Editing a minibinder against a SET domain methyltransferase

The target is a SET domain-containing protein-lysine N-methyltransferase from an unclassified Mesorhizobium: MVDKMFDRSHAVYVKNVPKKGRGLFSNVTFKVGDVIERAPTWGFDDEAAKLLDRTGLLEYYFVRSDSKINSLTGYVVFGFMSIVNHSSNPNALTVWTDEPSGAWASIVAIKDIEVDEEITQRYLNIAAYPKSIKFVDEVQR

The starting binder has 68 residues: SKKVIYFQLNDVMRNMSLEEAIKYLIEQVEEGDPDAIYLIIDEYGNVHKFENAEEALEFLYELLEEAQ

Backbone model:
């Protein structure tokens, strides 16, 4: 019997993007609202962030848009979304959930995504306000 | 070719209660494009997709009732 569960896990693939390094691309079509990936994370505080900054690894962390004051500084996401490139007109969005097993990050399509299309998201700037209106974007055609 | 408008309840809840966030979203949808596709990500991270504002509002009013 072929293990079809592993075949479905290949909905995305990685390749080099000129001037951006690696990027994430779709092997399937995604419709608006589809969950592309759900990944476990590891959160860290300010002290750990300072250590990470000395290694050059800090650039691979995520900041949660739903973070409250006194939340963790950042998260390492153990999934393909860690290599998703930035776009000012993205086709995907990061969604955070908290489970007994820890914080999880999902990437959700906010546009229809075609096979071989690059999956992109808007990188959060730490200085940005946490108002929901900054996440209401018109889908580009 | 419809617009897609999305809201994450947990982003809004950073600054207000669940009930207040739901009321805020109701206002945004009422003021928004009645024909847009609406994605509402609830407090558990579930993605709810609606084909227009009317469907989104029906969901939000039900959610508000449960939160009260």
């Amino acid at each position: 019997m072929v293990d079809k569960m592993f075949d479905r896990s290949h909905a995305v693939y990685v390749k080099n993007v000129p001037k951006k390094g690696r990027g994430l691309f779709s092997n399937v079509t995604f419709k608006v609202g589809d969950v592309i990936e759900r990944a476990p994370t590891w959160g860290f505080d300010d002290e750990a962030a300072k250590l990470l900054d000395r290694t050059g690894l800090l650039e691979y962390y995520f900041v949660r848009s739903d973070s409250k004051i006194n939340s963790l500084t950042g998260y390492v996401v153990f999934g393909f979304m860690s290599i998703v490139n930035h776009s000012s007109n993205p086709n995907a969005l990061t969604v955070w959930t908290d489970e007994p097993s820890g914080a999880w990050a999902s990437i959700v399509a906010i546009k229809d995504i075609e096979v071989d299309e690059e999956i992109t998201q808007r990188y959060l700037n730490i200085a940005a306000y946490p108002k929901s209106i900054k996440f209401v974007d018109e889908v580009q055609r | 070719s419809k617009k897609v408008i999305y809201f994450q309840l947990n982003d809004v809840m950073r600054n207000m209660s669940l009930e207040e966030a739901i009321k805020y979203l109701i206002e945004q949808v009422e003021e928004g494009d009645p024909d847009a596709i609406y994605l509402i990500i609830d407090e558990y991270g579930n993605v709810h997709k609606f084909e227009n504002a009317e469907e989104a509002l029906e969901f939000l009013y039900e959610l508000l009732e449960e939160a009260q």

The site has a hydrophobic stretch and a polar loop. Binder V4, L39, V47 and K49 gather around target V32, G33, V108 and I110, while binder Y6, Q8 and I41 meet the target strand from L93 to V95. The binder's first helix presents N10, D11 and R14 to the target loop of S65, D66 and S67.

All structures and outcomes here are a structural model's predictions, plausible but untested by experiment. Each mutant is made from the current lead, initially the starting binder, and compared with it. Edited residues always belong to the binder.

Mutant 1. V4K/K49E changes two residues that rest against target V32, with K49 also hydrogen bonding to its backbone. The variant is predicted to lose much of its affinity, and the model cannot place it reliably. Burying a charge beside valine is probably costly, and glutamate cannot replace lysine as a hydrogen bond donor.

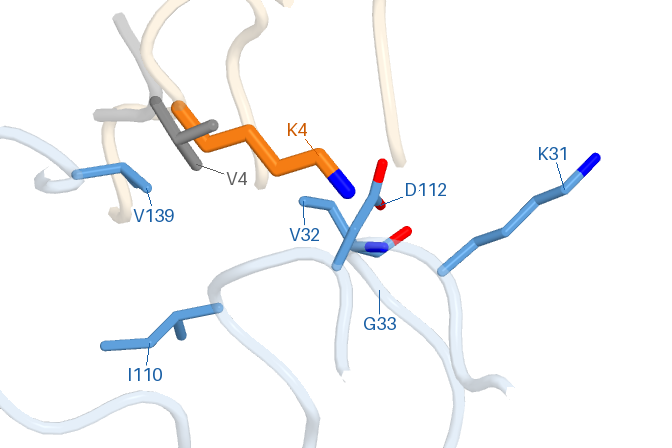
V4K overlaid on the lead's pose near target V32, G33 and I110, with the old side chain gray, the new one orange and target residues blue. Only one of the repeated predictions is pictured each time, with dashes for its possible hydrogen bonds; some don't hold up in repeat predictions, and the text doesn't count them.

Mutant 2. In Y6Q/D11K, the tyrosine being replaced contacts target L93, I110 and F135, and the aspartate hydrogen bonds to target S65 and the D66 backbone. The predicted classification is strongly affinity-reducing, with no dependable binding mode. Lysine might seem a good neighbor for acidic D66, but it cannot accept hydrogen bonds as aspartate does. Glutamine probably also covers the hydrophobic patch less well than a ring.

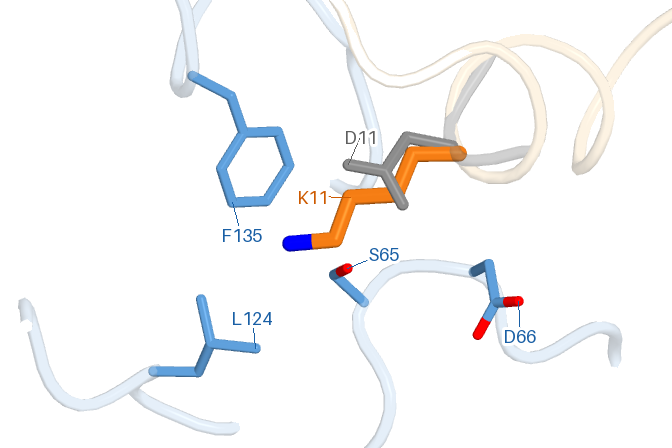
D11K overlaid on the lead's pose, with target S65, D66, L124 and F135.

Mutant 3. N10Y/D11R alters N10, which leans on target D66, and D11, which bonds to target S65 and D66. If we introduce these edits, we expect far looser binding. No convincing complex emerges. Two bulky side chains may crowd the loop, outweighing any attraction between arginine and target D66.

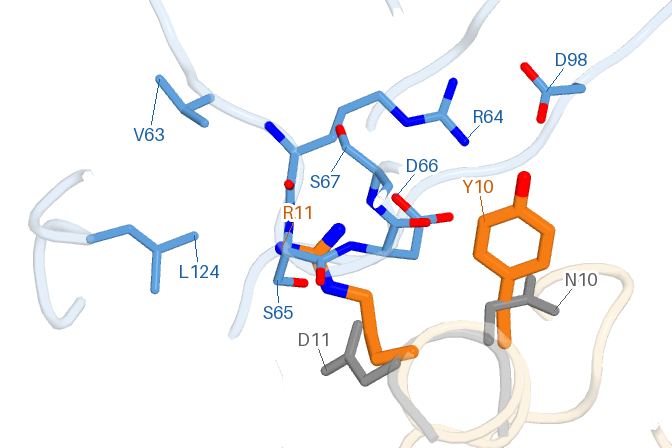
N10Y and D11R overlaid on the lead's pose beside target S65, D66 and S67.

Mutant 4. N10A/Y24F trims the asparagine against target D66 and removes the hydroxyl from Y24, a second-helix residue that grazes target S132 and I133. The variant is predicted to lose affinity. The binder shifts, A10 hardly reaches target D66, F24 has no lasting contact, and binder R14 loses its bond to the target S67 backbone. The asparagine may help seat the helix, though either edit could be responsible.

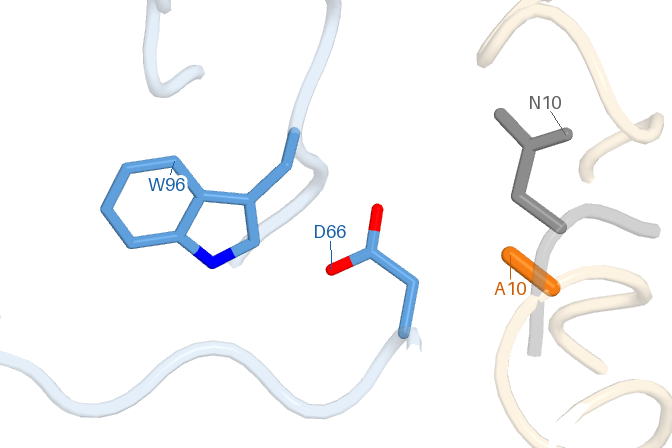
N10A with target D66 and W96.

Mutant 5. V4E/Y24V replaces the valine against target V32 and the tyrosine skimming target S132 and I133. The model classes the pair as strongly affinity-reducing and finds no trustworthy placement. Both charges have now fared badly at position 4, which suggests that its nonpolar neighbor disfavors them, although each came with a second edit.

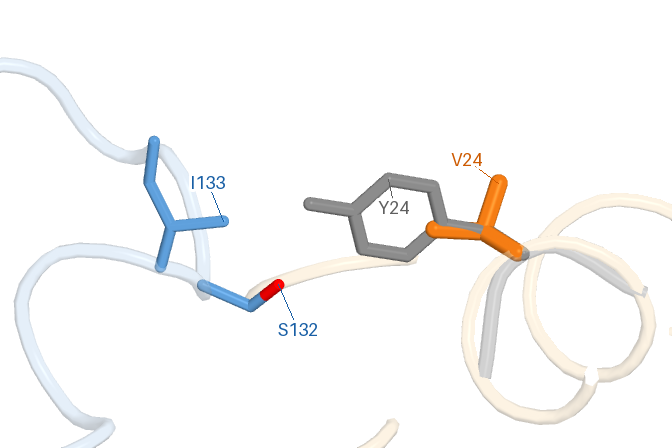
Y24V overlaid on the lead's pose near target S132 and I133.

Mutant 6. V4Y/Y6F enlarges the residue touching target V32 and takes the hydroxyl off the ring lying on target L93, I110 and F135. With these edits, we expect much weaker binding. The arrangement of the complex becomes uncertain. Tyrosine may be too large at position 4, or the Y6 hydroxyl may matter in a way its contacts do not reveal.

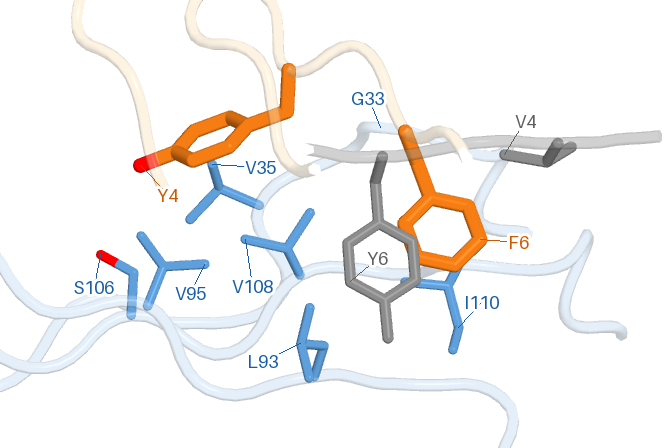
V4Y and Y6F with target G33, L93, V95 and I110.

Mutant 7. N15F/Q28P edits the fringe of the interface, where N15 brushes target P130 and Q28 brushes target I133. The variant is predicted to suffer a large drop in affinity, and it has no reliable docking position. Such faint contacts do not explain the loss. Proline lacks the backbone NH that helices use for hydrogen bonding, so it may distort the binder's second helix.

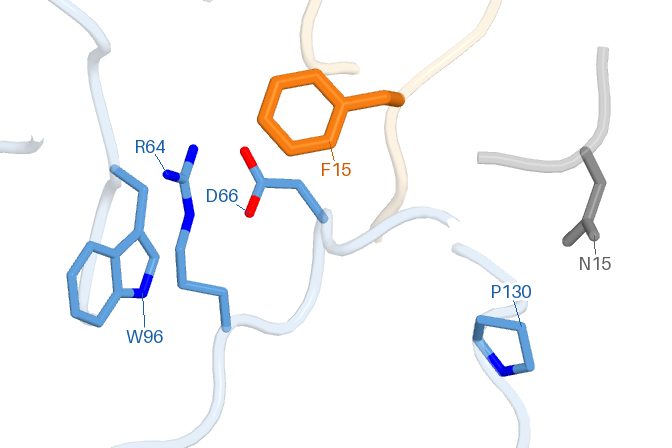
N15F overlaid on the lead's pose, with target R64, D66, W96 and P130.

Mutant 8. Q28V/L39M changes the glutamine just reaching target I133 and the leucine nestled against target V32, G33 and I110. Its computed classification is strongly affinity-reducing, with the binding mode unresolved. Flexible methionine may fit the patch less snugly than branched leucine, and valine is generally less suited to a helix than glutamine.

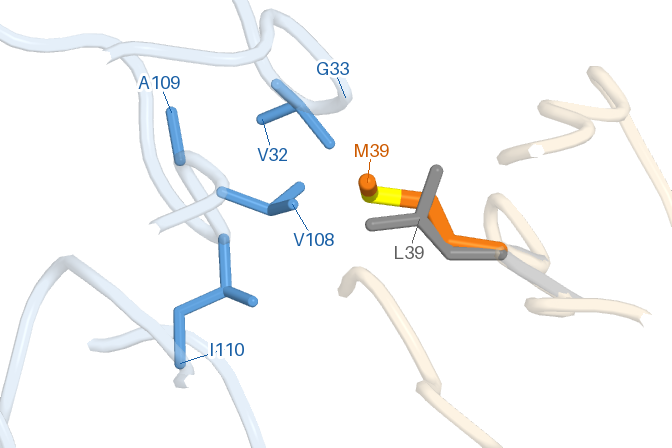
L39M overlaid on the lead's pose near target V32, G33 and I110.

Mutant 9. Y6L/K49S removes the ring contacting target L93, I110 and F135, along with the lysine bonded to the target V32 backbone. If we make both edits, we should see far looser binding in the model. No clear complex forms. Leucine offers less flat surface than tyrosine, and serine is probably too short to reach lysine's partner.

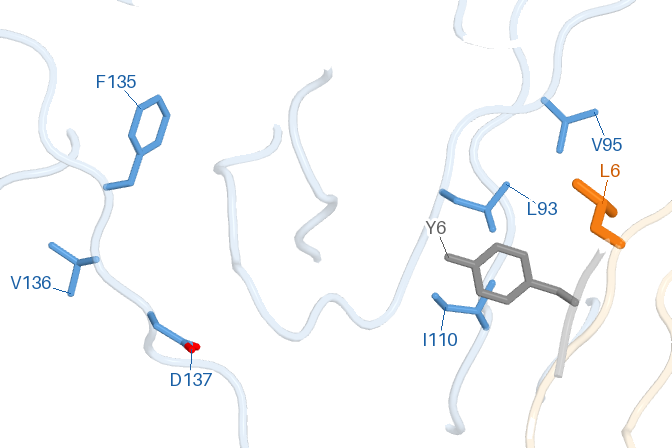
Y6L with target L93, V95, I110 and F135.

Mutant 10. S1N/M13E alters the terminal serine, which has no stable contact, and a first-helix methionine that grazes target K68. The variant is expected to lose affinity. Neither new residue holds on to the target, and the binder moves, parting its R14 from the target S67 backbone and its V47 from target G33. The effect seems indirect, perhaps through altered packing of the helix.

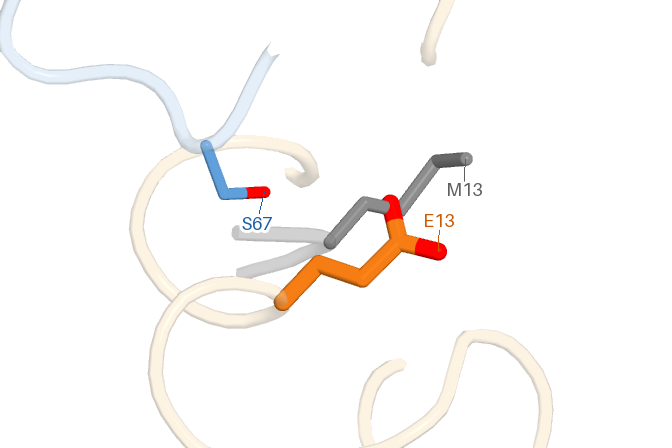
M13E with target S67.

Mutant 11. V4A/R14A shortens the valine against target V32 and the arginine that touches target S67 and bonds to its backbone. The predicted classification is affinity-enhancing, and this mutant becomes the current lead. The binder shifts, and the A4 backbone hydrogen bonds to that of target I110. Binder S1 now bonds to the target D112 backbone, and binder K3 to target N89. These gains apparently outweigh A14 scarcely reaching target S67 and binder V47 leaving target G33. A smaller residue 4 may let the N-terminus lie closer, but neither edit is tested alone.

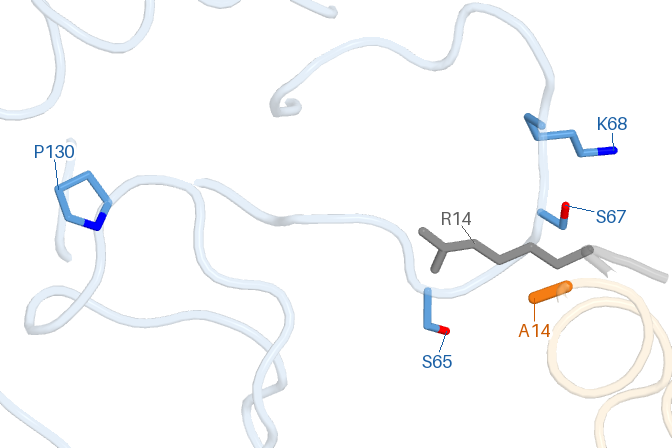
R14A with target S65, S67, K68 and P130.

Mutant 12. D11T/G45F replaces the aspartate bonded to target S65 and the D66 backbone, and a third-strand glycine lightly touching target V95, W96 and T97. On introducing them, we expect much looser binding. The model settles on no firm placement. Threonine may not reproduce the carboxylate's hydrogen bonds, and phenylalanine may lack room where glycine sits.

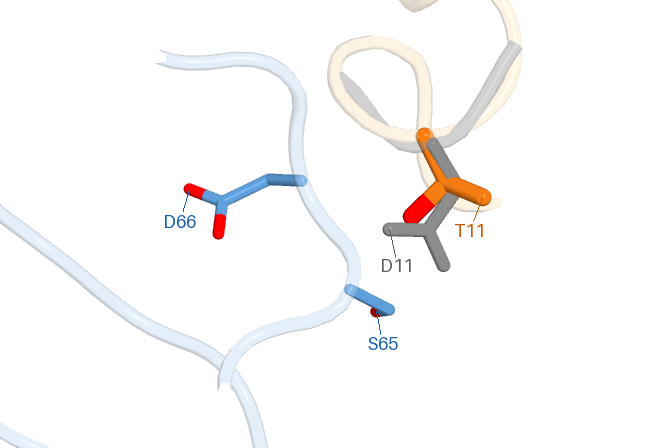
D11T overlaid on the lead's pose beside target S65 and D66.

Mutant 13. S1K/L39F enlarges both the serine now bonded to the target D112 backbone and the leucine on target V32, G33 and I110. The variant is predicted to give up a great deal of affinity, and its position on the target is doubtful. The ring may overfill the leucine's space, while lysine may forfeit serine's close fit despite the acidic residue nearby.

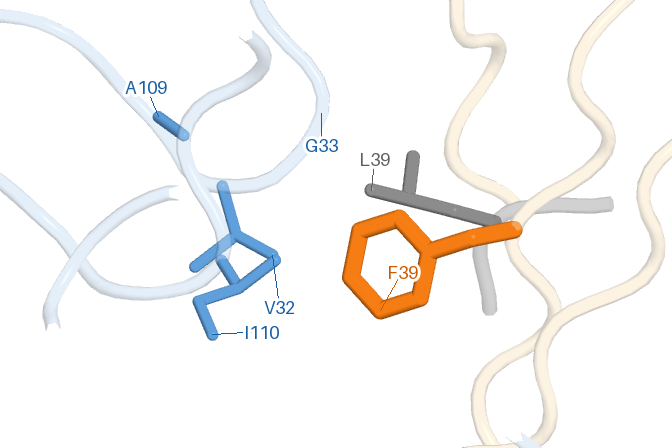
L39F with target V32, G33, A109 and I110.

Mutant 14. A14P/I41V changes the helical alanine just touching target S67 and the second-strand isoleucine resting on target V95. The prediction classes it as strongly affinity-reducing. Both new residues keep those contacts, but binder K3 loses its bond to target N89. The contacts alone hardly explain so large a loss. Proline may strain the helix, and the shorter valine may pack less fully.

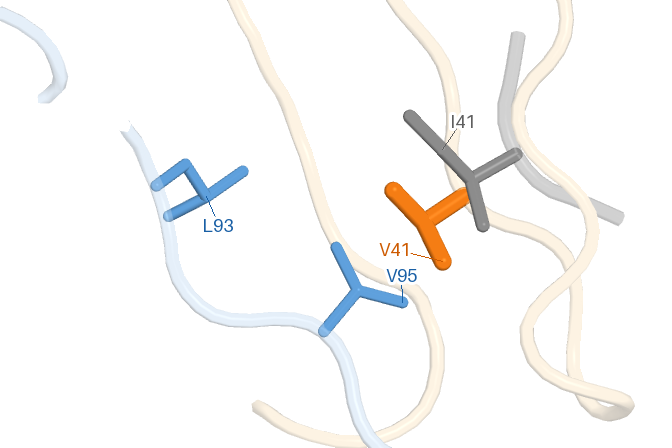
I41V with target L93 and V95.

Mutant 15. K3E/A14N replaces the lysine that bonds to target N89 and lies against target I110, and the alanine at the edge of target S67. If we introduce this pair, we expect tighter binding, and it becomes the current lead, retaining V4A. E3 rests against target K111, a plausible charge match. N14 contacts target D66 and S67 and hydrogen bonds to the S65 and S67 backbones and the S67 side chain. Its compact amide, both donor and acceptor, seems well suited to this loop, although the edits share the credit. The gain comes even though binder D11 again sits near the like charge of target D66.

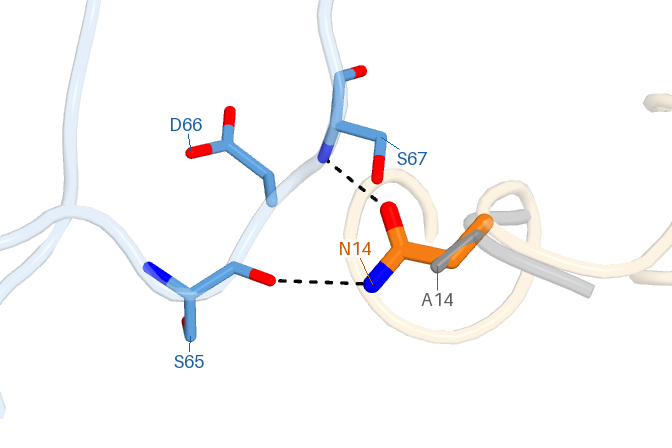
A14N with target S65, D66 and S67.

Mutant 16. A4Y/L39E edits the alanine whose backbone pairs with target I110 and the leucine covering target V32, G33 and I110. The variant is predicted to lose affinity sharply, with no credible complex. Tyrosine could obstruct the backbone's close approach, and glutamate would bring a charge onto a hydrophobic surface.

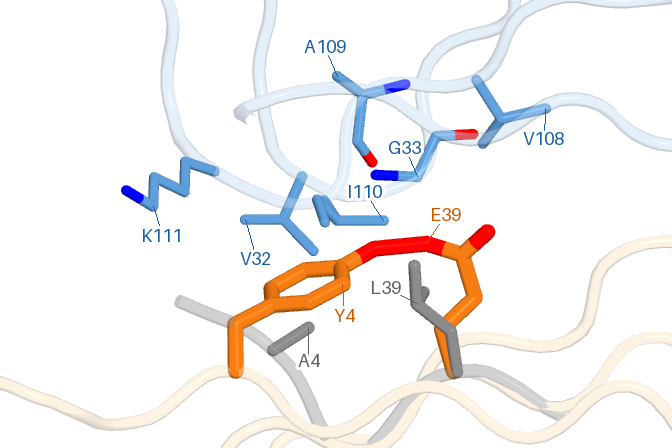
A4Y and L39E overlaid on the lead's pose, with target V32, G33, I110 and K111.

Mutant 17. L39A/Y44L cuts back the same leucine on target V32, G33 and I110 and replaces a loop tyrosine that brushes target T97. Its modelled classification is strongly affinity-reducing, and its placement is unreliable. Alanine probably leaves a gap over the patch, though losing the tyrosine may also contribute.

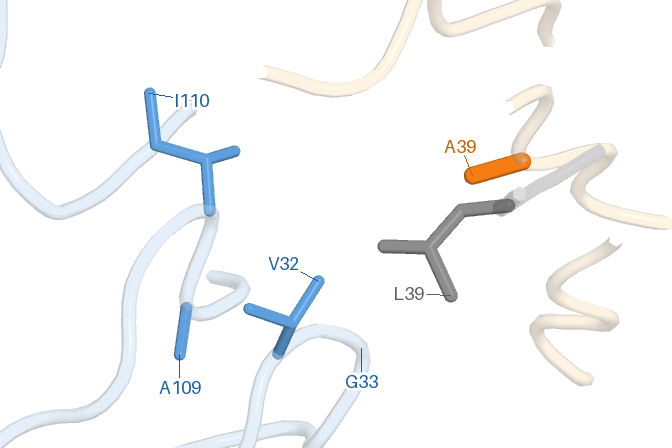
L39A with target V32, G33, A109 and I110.

Mutant 18. S1T/K49G changes two residues that hydrogen bond to the target backbone, S1 at D112 and K49 at V32. With both edits in place, we expect far weaker binding. The binder docks differently, with T1 only skimming target S88, N89 and R122, and G49 hardly meeting target V32 and G33. Losing both bonds is a likely cause, and glycine may also loosen the third strand.

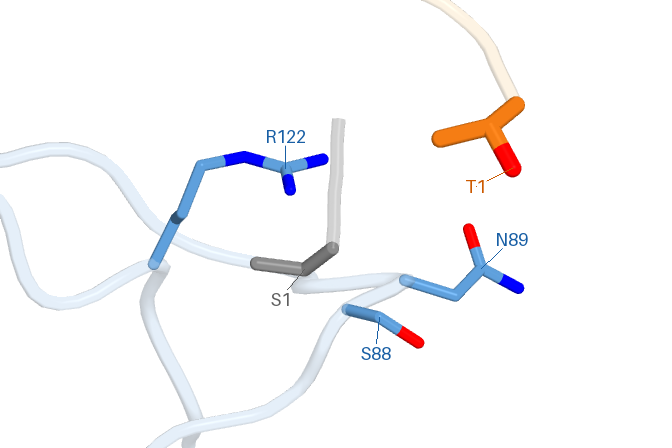
S1T with the old binder overlaid on the new pose, near target S88, N89 and R122.

The best design is mutant 15, which carries K3E/V4A/R14N and is predicted to bind far more tightly than the starting binder: SKEAIYFQLNDVMNNMSLEEAIKYLIEQVEEGDPDAIYLIIDEYGNVHKFENAEEALEFLYELLEEAQ

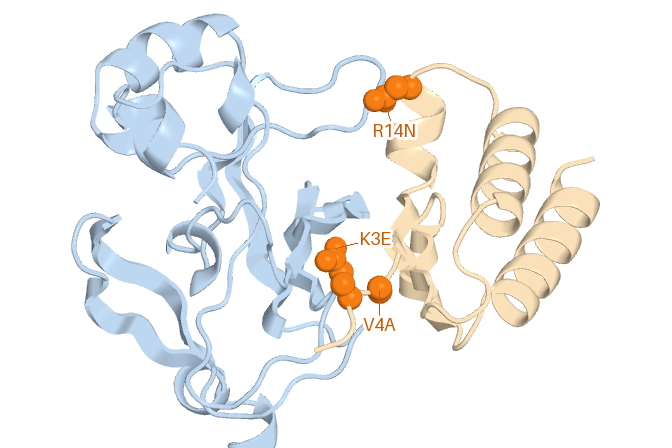
The whole final complex, with the target pale blue, the binder pale orange and side chains that differ from the start as orange spheres.

The predictions favor a closely fitted hydrophobic center: binder L39 on target V32, G33 and I110, binder Y6 on target L93 and I110, binder I41 on target V95, and binder V47 on target V108. Every mutant that replaces L39 or Y6 fares much worse, even with a similar side chain. All edits come in pairs, however, so each position's preference is an inference.

Around that center, the predictions favor hydrogen bonds to the target's backbone. Binder S1 reaches target D112, binder Q8 reaches target T94, and the long donor of binder K49 reaches target V32. A small residue at position 4 appears to allow backbone pairing with target I110, with an acidic residue 3 beside target K111. The target's S65 to S67 loop seems best served by compact polar side chains, as in binder N10, D11 and N14.

The predictions argue against bulk or charge at position 4, proline in the helices, and shortening K49 or reversing its charge. They also discourage making D11 positive merely because target D66 is close, since the hydrogen bonds it already makes appear to be worth more than the hoped-for charge pair.